# Mutating a nanobody against a bacterial DUF2185 protein

The target is a DUF2185 domain-containing protein from bacteria.

Target sequence: MQPIDENPNKAVLTTRYVIKNNSPVVCVIYDEDGDWQFLGIEEIDESDAVVLSMKEMIKHDGTLCNIPELECGQSAVRENIHSPWRIE

Starting nanobody, numbered sequentially along the chain: QVQLQESGGGLVQAGGSLRLSCTTSGFTEIFIADSWFRQAPGEEREFVGAIGLIGGRTDYADSVKGRFTISRDNAKNTFYLQMNSLKTEDTAVYYCAKFKLKIRDGTVVALEYWGQGTQVTVSS

Backbone model:
Amino acid sequence: MQPIDENPNKAVLTTRYVIKNNSPVVCVIYDEDGDWQFLGIEEIDESDAVVLSMKEMIKHDGTLCNIPELECGQSAVRENIHSPWRIE
Amino acid sequence: QVQLQESGGGLVQAGGSLRLSCTTSGFTEIFIADSWFRQAPGEEREFVGAIGLIGGRTDYADSVKGRFTISRDNAKNTFYLQMNSLKTEDTAVYYCAKFKLKIRDGTVVALEYWGQGTQVTVSS
């Protein structure tokens, strides 16, 4: 699954640092329940989390369209916004 | 089922060093933090330190800063607590924990997974 193939109205998780401070997304989690998280470099807890639609997440960061196909329970990481994604 | 197992506890003289390990099994999931807590007899469980998933950033309780170091080996599904310059007040049961975030009923919740604990005893 890639973010562009997901239901655009599906609720996804990111961080206030990604959305408000434009911190680059460097870790994308597609968990075993088929849910998505888009994380920056920052340490977070639940109070730092932001919920938005997949459509809005992709609108914020178009480089998410380049994430390779993920199976449930996989993640993709990159060093920075200019680095290739690596599946983990 | 997700399980955490601590190892490496024991008896050590004050001023000595000890390394604890926390090994994870049954995990296919990604967690946002790997953490150590401790509980002395008659005390509440207290935070010792954590290492974050992204960037490997660490955070420590003031009482252990400069003496304890957390590290992680993802290839072994294990993270560590290196304890140096141990003091008798470090005597406690040490617990490892992992945390992940989920969306539940439109809110974000933290799910917590805990080990069974390992005893560390620091003798004078």

Every structure and outcome here is computed rather than measured, with each effect judged by comparing predicted interfaces.

Trial 1. The mutation K102R, in the nanobody's CDR3 loop, is predicted to bind worse than the starting design. The lysine forms salt bridges with the target's D31, D33 and D35, whereas the arginine variant cannot be placed on the target with confidence. Both side chains are positive, so this acidic cluster may suit lysine's compact tip better than arginine's broad, flat one.

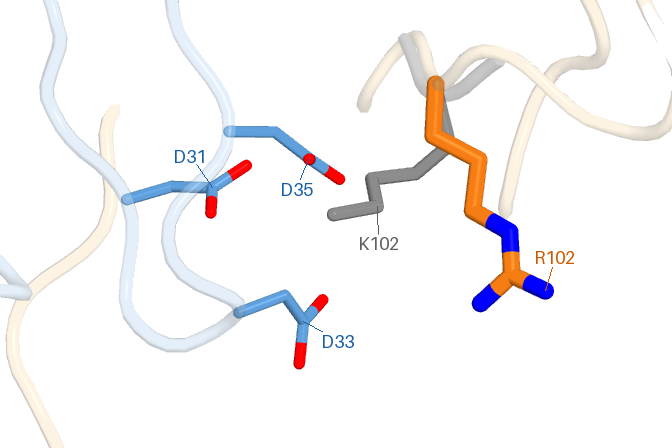
K102R beside the target's D31, D33 and D35, with the old side chain in gray, the new one in orange and target residues in blue. In every panel, a dashed line is a polar contact in that particular model; the text goes by what most predictions agree on, which may be fewer bonds.

Trial 2. L101S, one position earlier in CDR3, scores far below the start. The leucine rests against the target's L13, I44, D45 and E46, and makes a backbone hydrogen bond to Q37. With serine, no reliable binding mode emerges, probably because a small polar side chain cannot cover the surface that leucine buries.

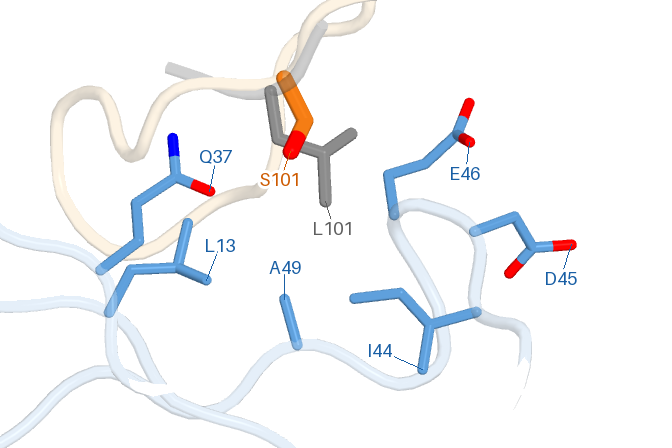
L101S laid onto the earlier design's pose, with the target's L13, Q37, I44, D45, E46 and A49.

Trial 3. With L101N, the nanobody is predicted to bind far more weakly than the start, and its position on the target is uncertain. Asparagine is close to leucine in size but ends in a polar amide. This suggests that filling the space beside the target's L13 and I44 is not enough, and that the side chain also needs to be hydrophobic.

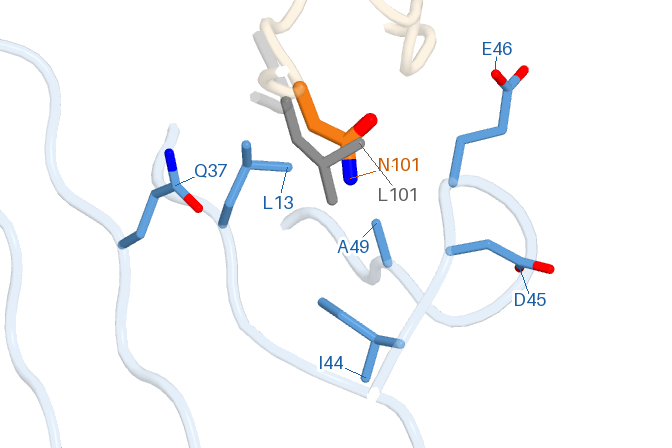
L101N among the target's L13, Q37, I44, D45, E46 and A49.

Trial 4. I103L in CDR3 comes out about level with the start, which remains the running best. Isoleucine contacts the target's A11, V12, L13 and V51, while leucine keeps only A11 and V51. Elsewhere, the nanobody's I30 and L53 gain contacts with the target's C27 and L39, while its E29 and K102 lose theirs with E32 and D35, respectively. These gains and losses may roughly cancel.

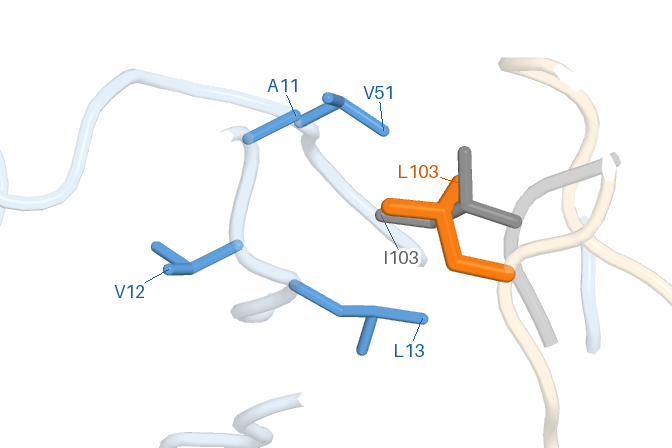
I103L with the target's A11, V12, L13 and V51.

Trial 5. Together, E29G in CDR1 and V109I in CDR3 are expected to reduce affinity. The nanobody's E29 lies against the target's E32 despite their like charges, and glycine trades this for glancing contact with the target's I29 and G73. Position 109 goes from having no steady partner to grazing the target's E46. Lost packing or a looser loop might outweigh any relief from repulsion, but the two mutations cannot be judged separately.

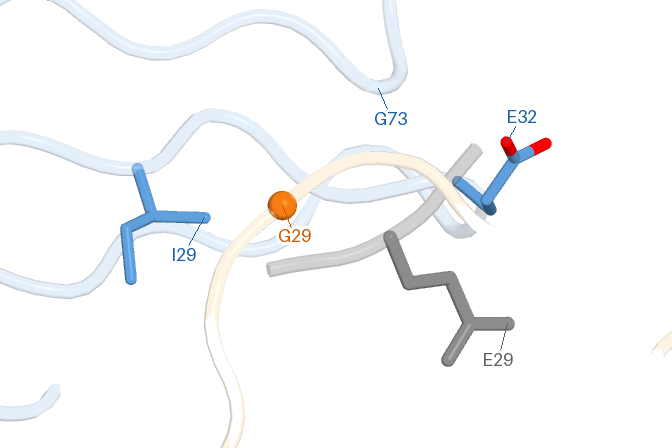
E29G near the target's I29, E32 and G73.

Trial 6. K102N comes out far behind the start in the prediction. Asparagine is shorter than lysine and neutral, so it cannot form the salt bridges to the target's D31, D33 and D35. The variant has no dependable placement, consistent with those bridges anchoring the loop.

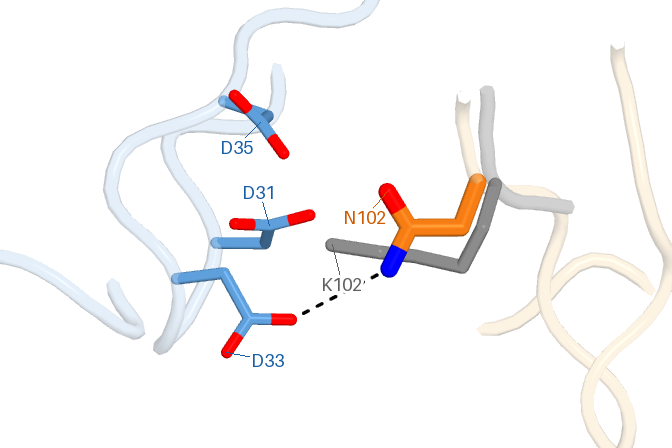
K102N beside the target's D31, D33 and D35.

Trial 7. A variant pairing E29I with I103G is predicted to bind far worse than the start. It removes both the like charge beside the target's E32 and the side chain covering the target's A11, V12, L13 and V51, and it yields no convincing complex. Leaving that hydrophobic patch bare is a plausible cause, though E29I may also contribute.

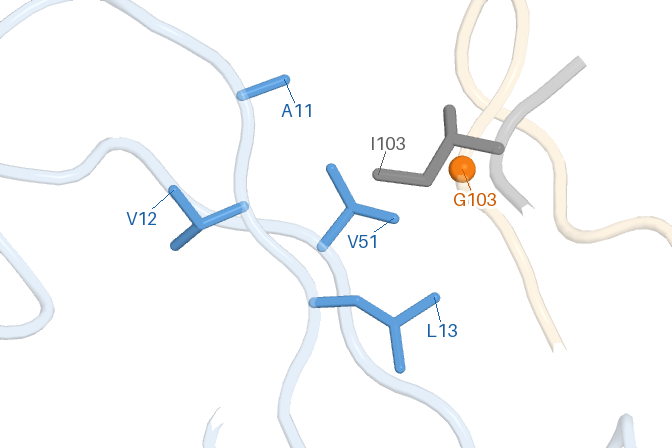
I103G with the target's A11, V12, L13 and V51.

Trial 8. K102Y scores far below the start. Lysine's salt bridges give way to an uncertain arrangement of the two proteins. Tyrosine has reach and a hydroxyl that can donate a hydrogen bond, but these are apparently no substitute for a positive charge among the target's aspartates.

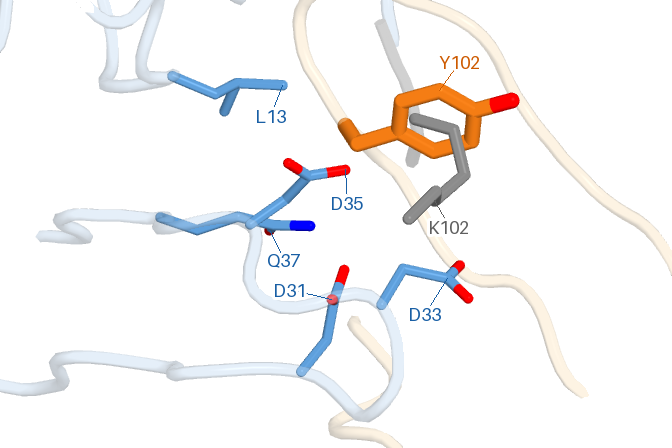
K102Y laid onto the earlier design's pose, with the target's L13, D31, D33, D35 and Q37.

Trial 9. A110T in CDR3 leaves predicted binding essentially unchanged and is not kept. Alanine only brushes the target's E46, whereas threonine sits against it and adds both backbone and side-chain hydrogen bonds. The new bonds may simply replace ones that these polar groups would otherwise make with water.

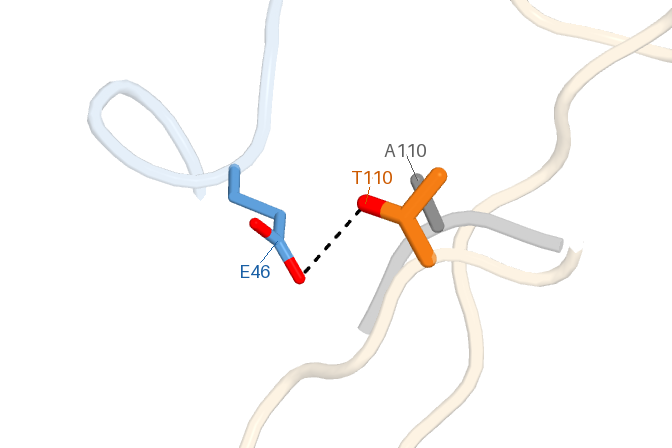
A110T next to the target's E46.

Trial 10. L101A is expected to reduce affinity sharply. Alanine is nonpolar, but its methyl group has little of leucine's reach toward the target's L13, I44, D45 and E46, and the modelled complex becomes unreliable. Taken with serine and asparagine, this suggests that position 101 needs bulk and hydrophobic character together.

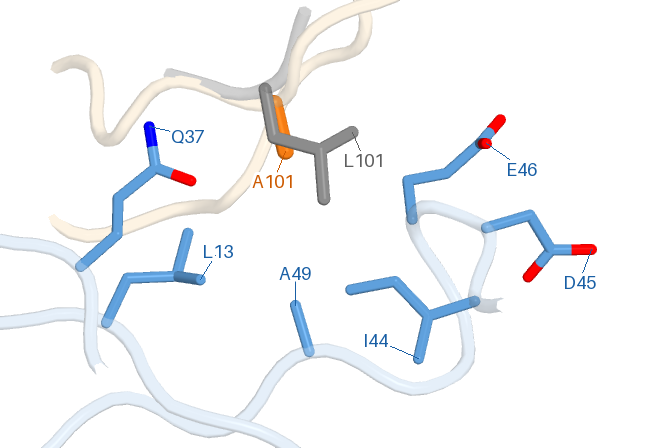
L101A among the target's L13, Q37, I44, D45, E46 and A49.

Trial 11. V108A in CDR3 is predicted to bind more tightly than the start and becomes the running best. Valine presses against the target's L13, E46 and A49, while alanine only skims these residues and V51. The nanobody's L101 also loses contact with the target's I44. A smaller side chain may let the loop settle more comfortably, but the contacts alone do not explain the gain.

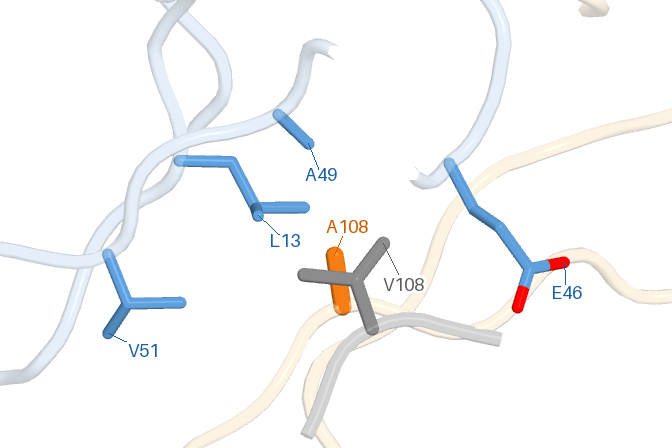
V108A with the target's L13, E46, A49 and V51.

Trial 12. Adding G106I in CDR3 to the V108A design puts it behind in the prediction. Either residue makes only faint contact with the target's V51, but with isoleucine the nanobody shifts. Its L101 gains contact with the target's L13, while E29 and the K100 salt bridge part from the target's E32, and A110 loses its packing against E46. Glycine may allow a loop shape that a branched residue resists.

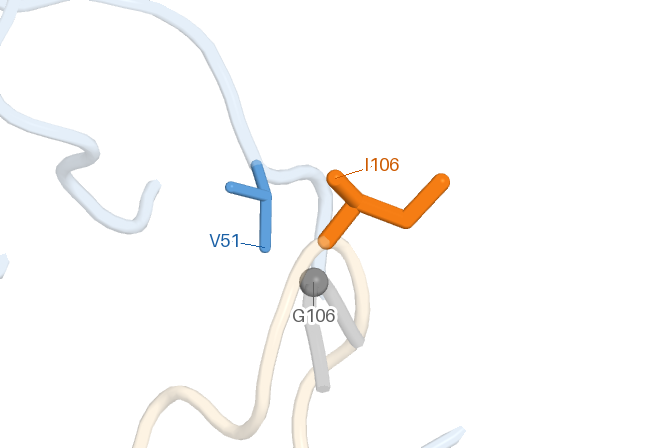
G106I near the target's V51.

Trial 13. I30T in CDR1 scores about the same as the running best and is not carried forward. Isoleucine lies against the target's I29 and S75. Threonine keeps the first contact and turns the second into a hydrogen bond, while the nanobody's F27 gains contact with the target's E32. This partly polar spot seems to accept either kind of side chain.

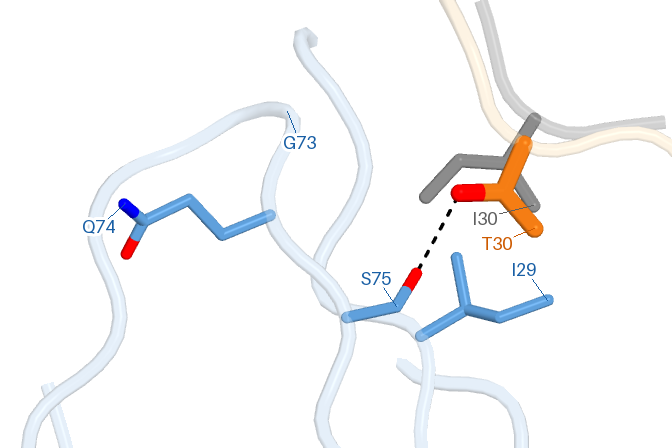
I30T with the target's I29, G73, Q74 and S75.

Trial 14. A110G is expected to enhance affinity, and it joins V108A in the running best. In the V108A design, A110 leans on the target's E46, which glycine scarcely reaches. The nanobody's I32 gains contact with the target's I44, while its L101, K102 and I103 lose contacts with E46, D35 and V51, respectively. These changes offer no clear explanation, though glycine's backbone freedom could provide something that alanine and threonine both lack.

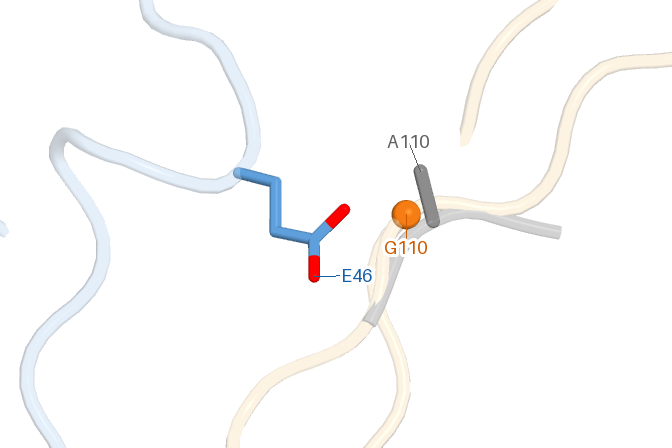
A110G next to the target's E46.

Trial 15. K102R, now made alongside V108A and A110G, is predicted to bind far more weakly than the running best. Here lysine bridges to the target's D31 and D33, and arginine again leaves the nanobody without a trustworthy placement. A loss in both backgrounds strengthens the inference that the shape of the charged group matters.

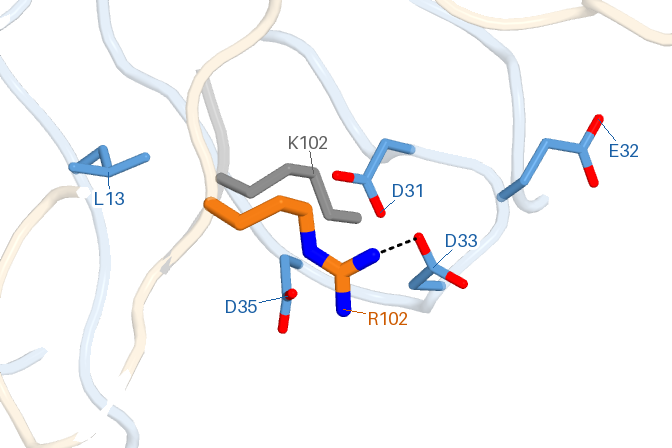
K102R with the target's L13, D31, E32, D33 and D35.

Trial 16. I54V in CDR2 makes little difference to predicted binding, so the running best keeps isoleucine. Both residues contact the target's V26 and C27, and valine also meets I41. This hydrophobic patch appears to accommodate either branched side chain.

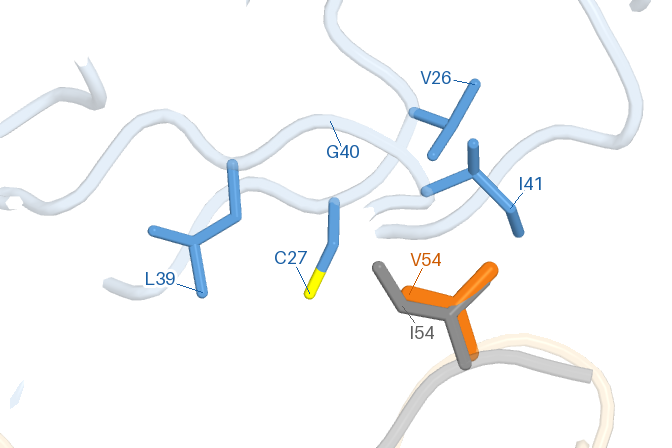
I54V with the target's V26, C27, L39, G40 and I41.

Trial 17. I32W in CDR1 comes out far behind the running best in the prediction. Isoleucine nestles against the target's L39 and I44, but tryptophan finds no lasting contact and the nanobody moves. Its I30 leaves the target's I29 and Q74, and its L53 leaves C27, although its L101 gains contact with L13. The large indole ring is probably too bulky for this site.

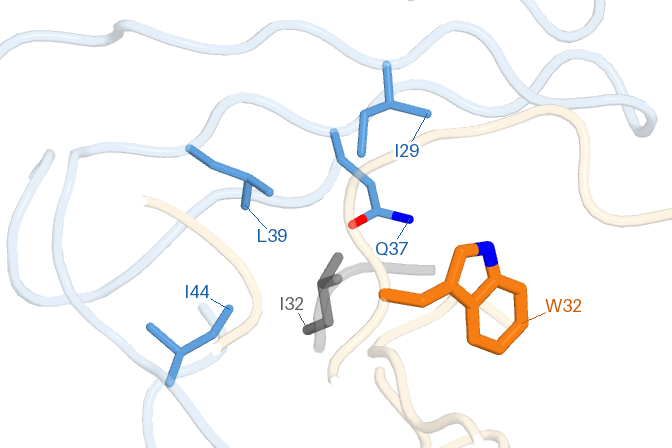
I32W near the target's I29, Q37, L39 and I44.

Trial 18. With I32L in CDR1 and G52S in CDR2, the nanobody is predicted to bind better than the running best, and both mutations are kept. Leucine preserves the packing against the target's L39 and I44, while serine forms a hydrogen bond to the target's E43, which glycine only grazes. The nanobody's I54 trades the target's V26 for L39, its L101 regains I44, and its L53 loses C27. The hydrogen bond and the repacking could each help, but neither mutation is tested alone.

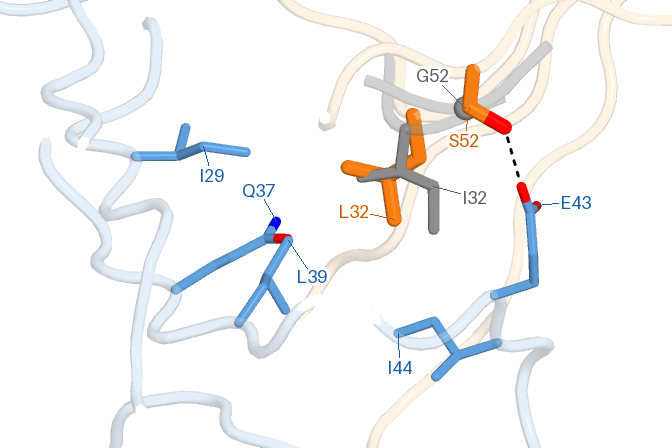
I32L and G52S with the target's I29, Q37, L39, E43 and I44.

The overall best design carries I32L, G52S, V108A and A110G. It is predicted to bind far better than the start, and its interface is modelled with confidence.

Final sequence: QVQLQESGGGLVQAGGSLRLSCTTSGFTEIFLADSWFRQAPGEEREFVGAISLIGGRTDYADSVKGRFTISRDNAKNTFYLQMNSLKTEDTAVYYCAKFKLKIRDGTAVGLEYWGQGTQVTVSS

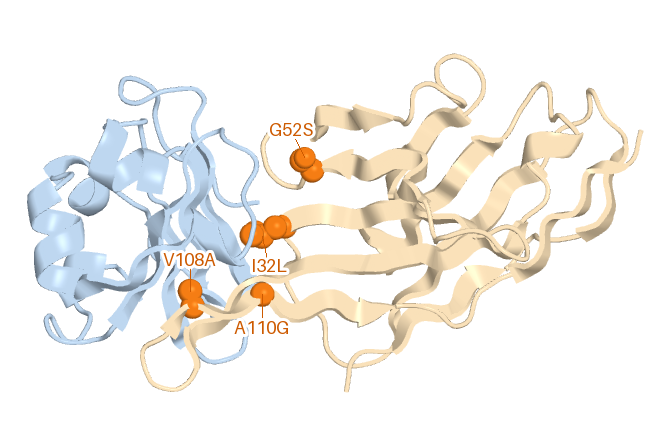
The whole final complex, with the target in pale blue, the nanobody in pale orange and the side chains that differ from the start as orange spheres.

Against this target, the predictions favor a binder anchored by CDR3. They call for lysine at 102, facing the target's D31 and D33, and leucine at 101, which meets the target's I44 and makes a backbone hydrogen bond to Q37. At 103, either isoleucine or leucine suits the hydrophobic patch around the target's A11 and V51. In the final model, the nanobody's F99 adds packing against the target's D45, and its K100 forms a salt bridge with E32. Farther along the loop, small residues fare best: glycine at 106, alanine at 108 and glycine at 110, whose backbone ends up hydrogen bonded to the target's E46.

In CDR1 and CDR2, the predictions favor medium-sized side chains for packing: isoleucine or threonine at 30, isoleucine or valine at 54, and leucine at 32 combined with serine at 52, which reaches the target's E43. They argue against small or polar residues at 101, neutral residues or even arginine at 102, tryptophan at 32 and isoleucine at 106. Glycine at 29 or 103 also deserves caution, though each is seen only alongside another mutation.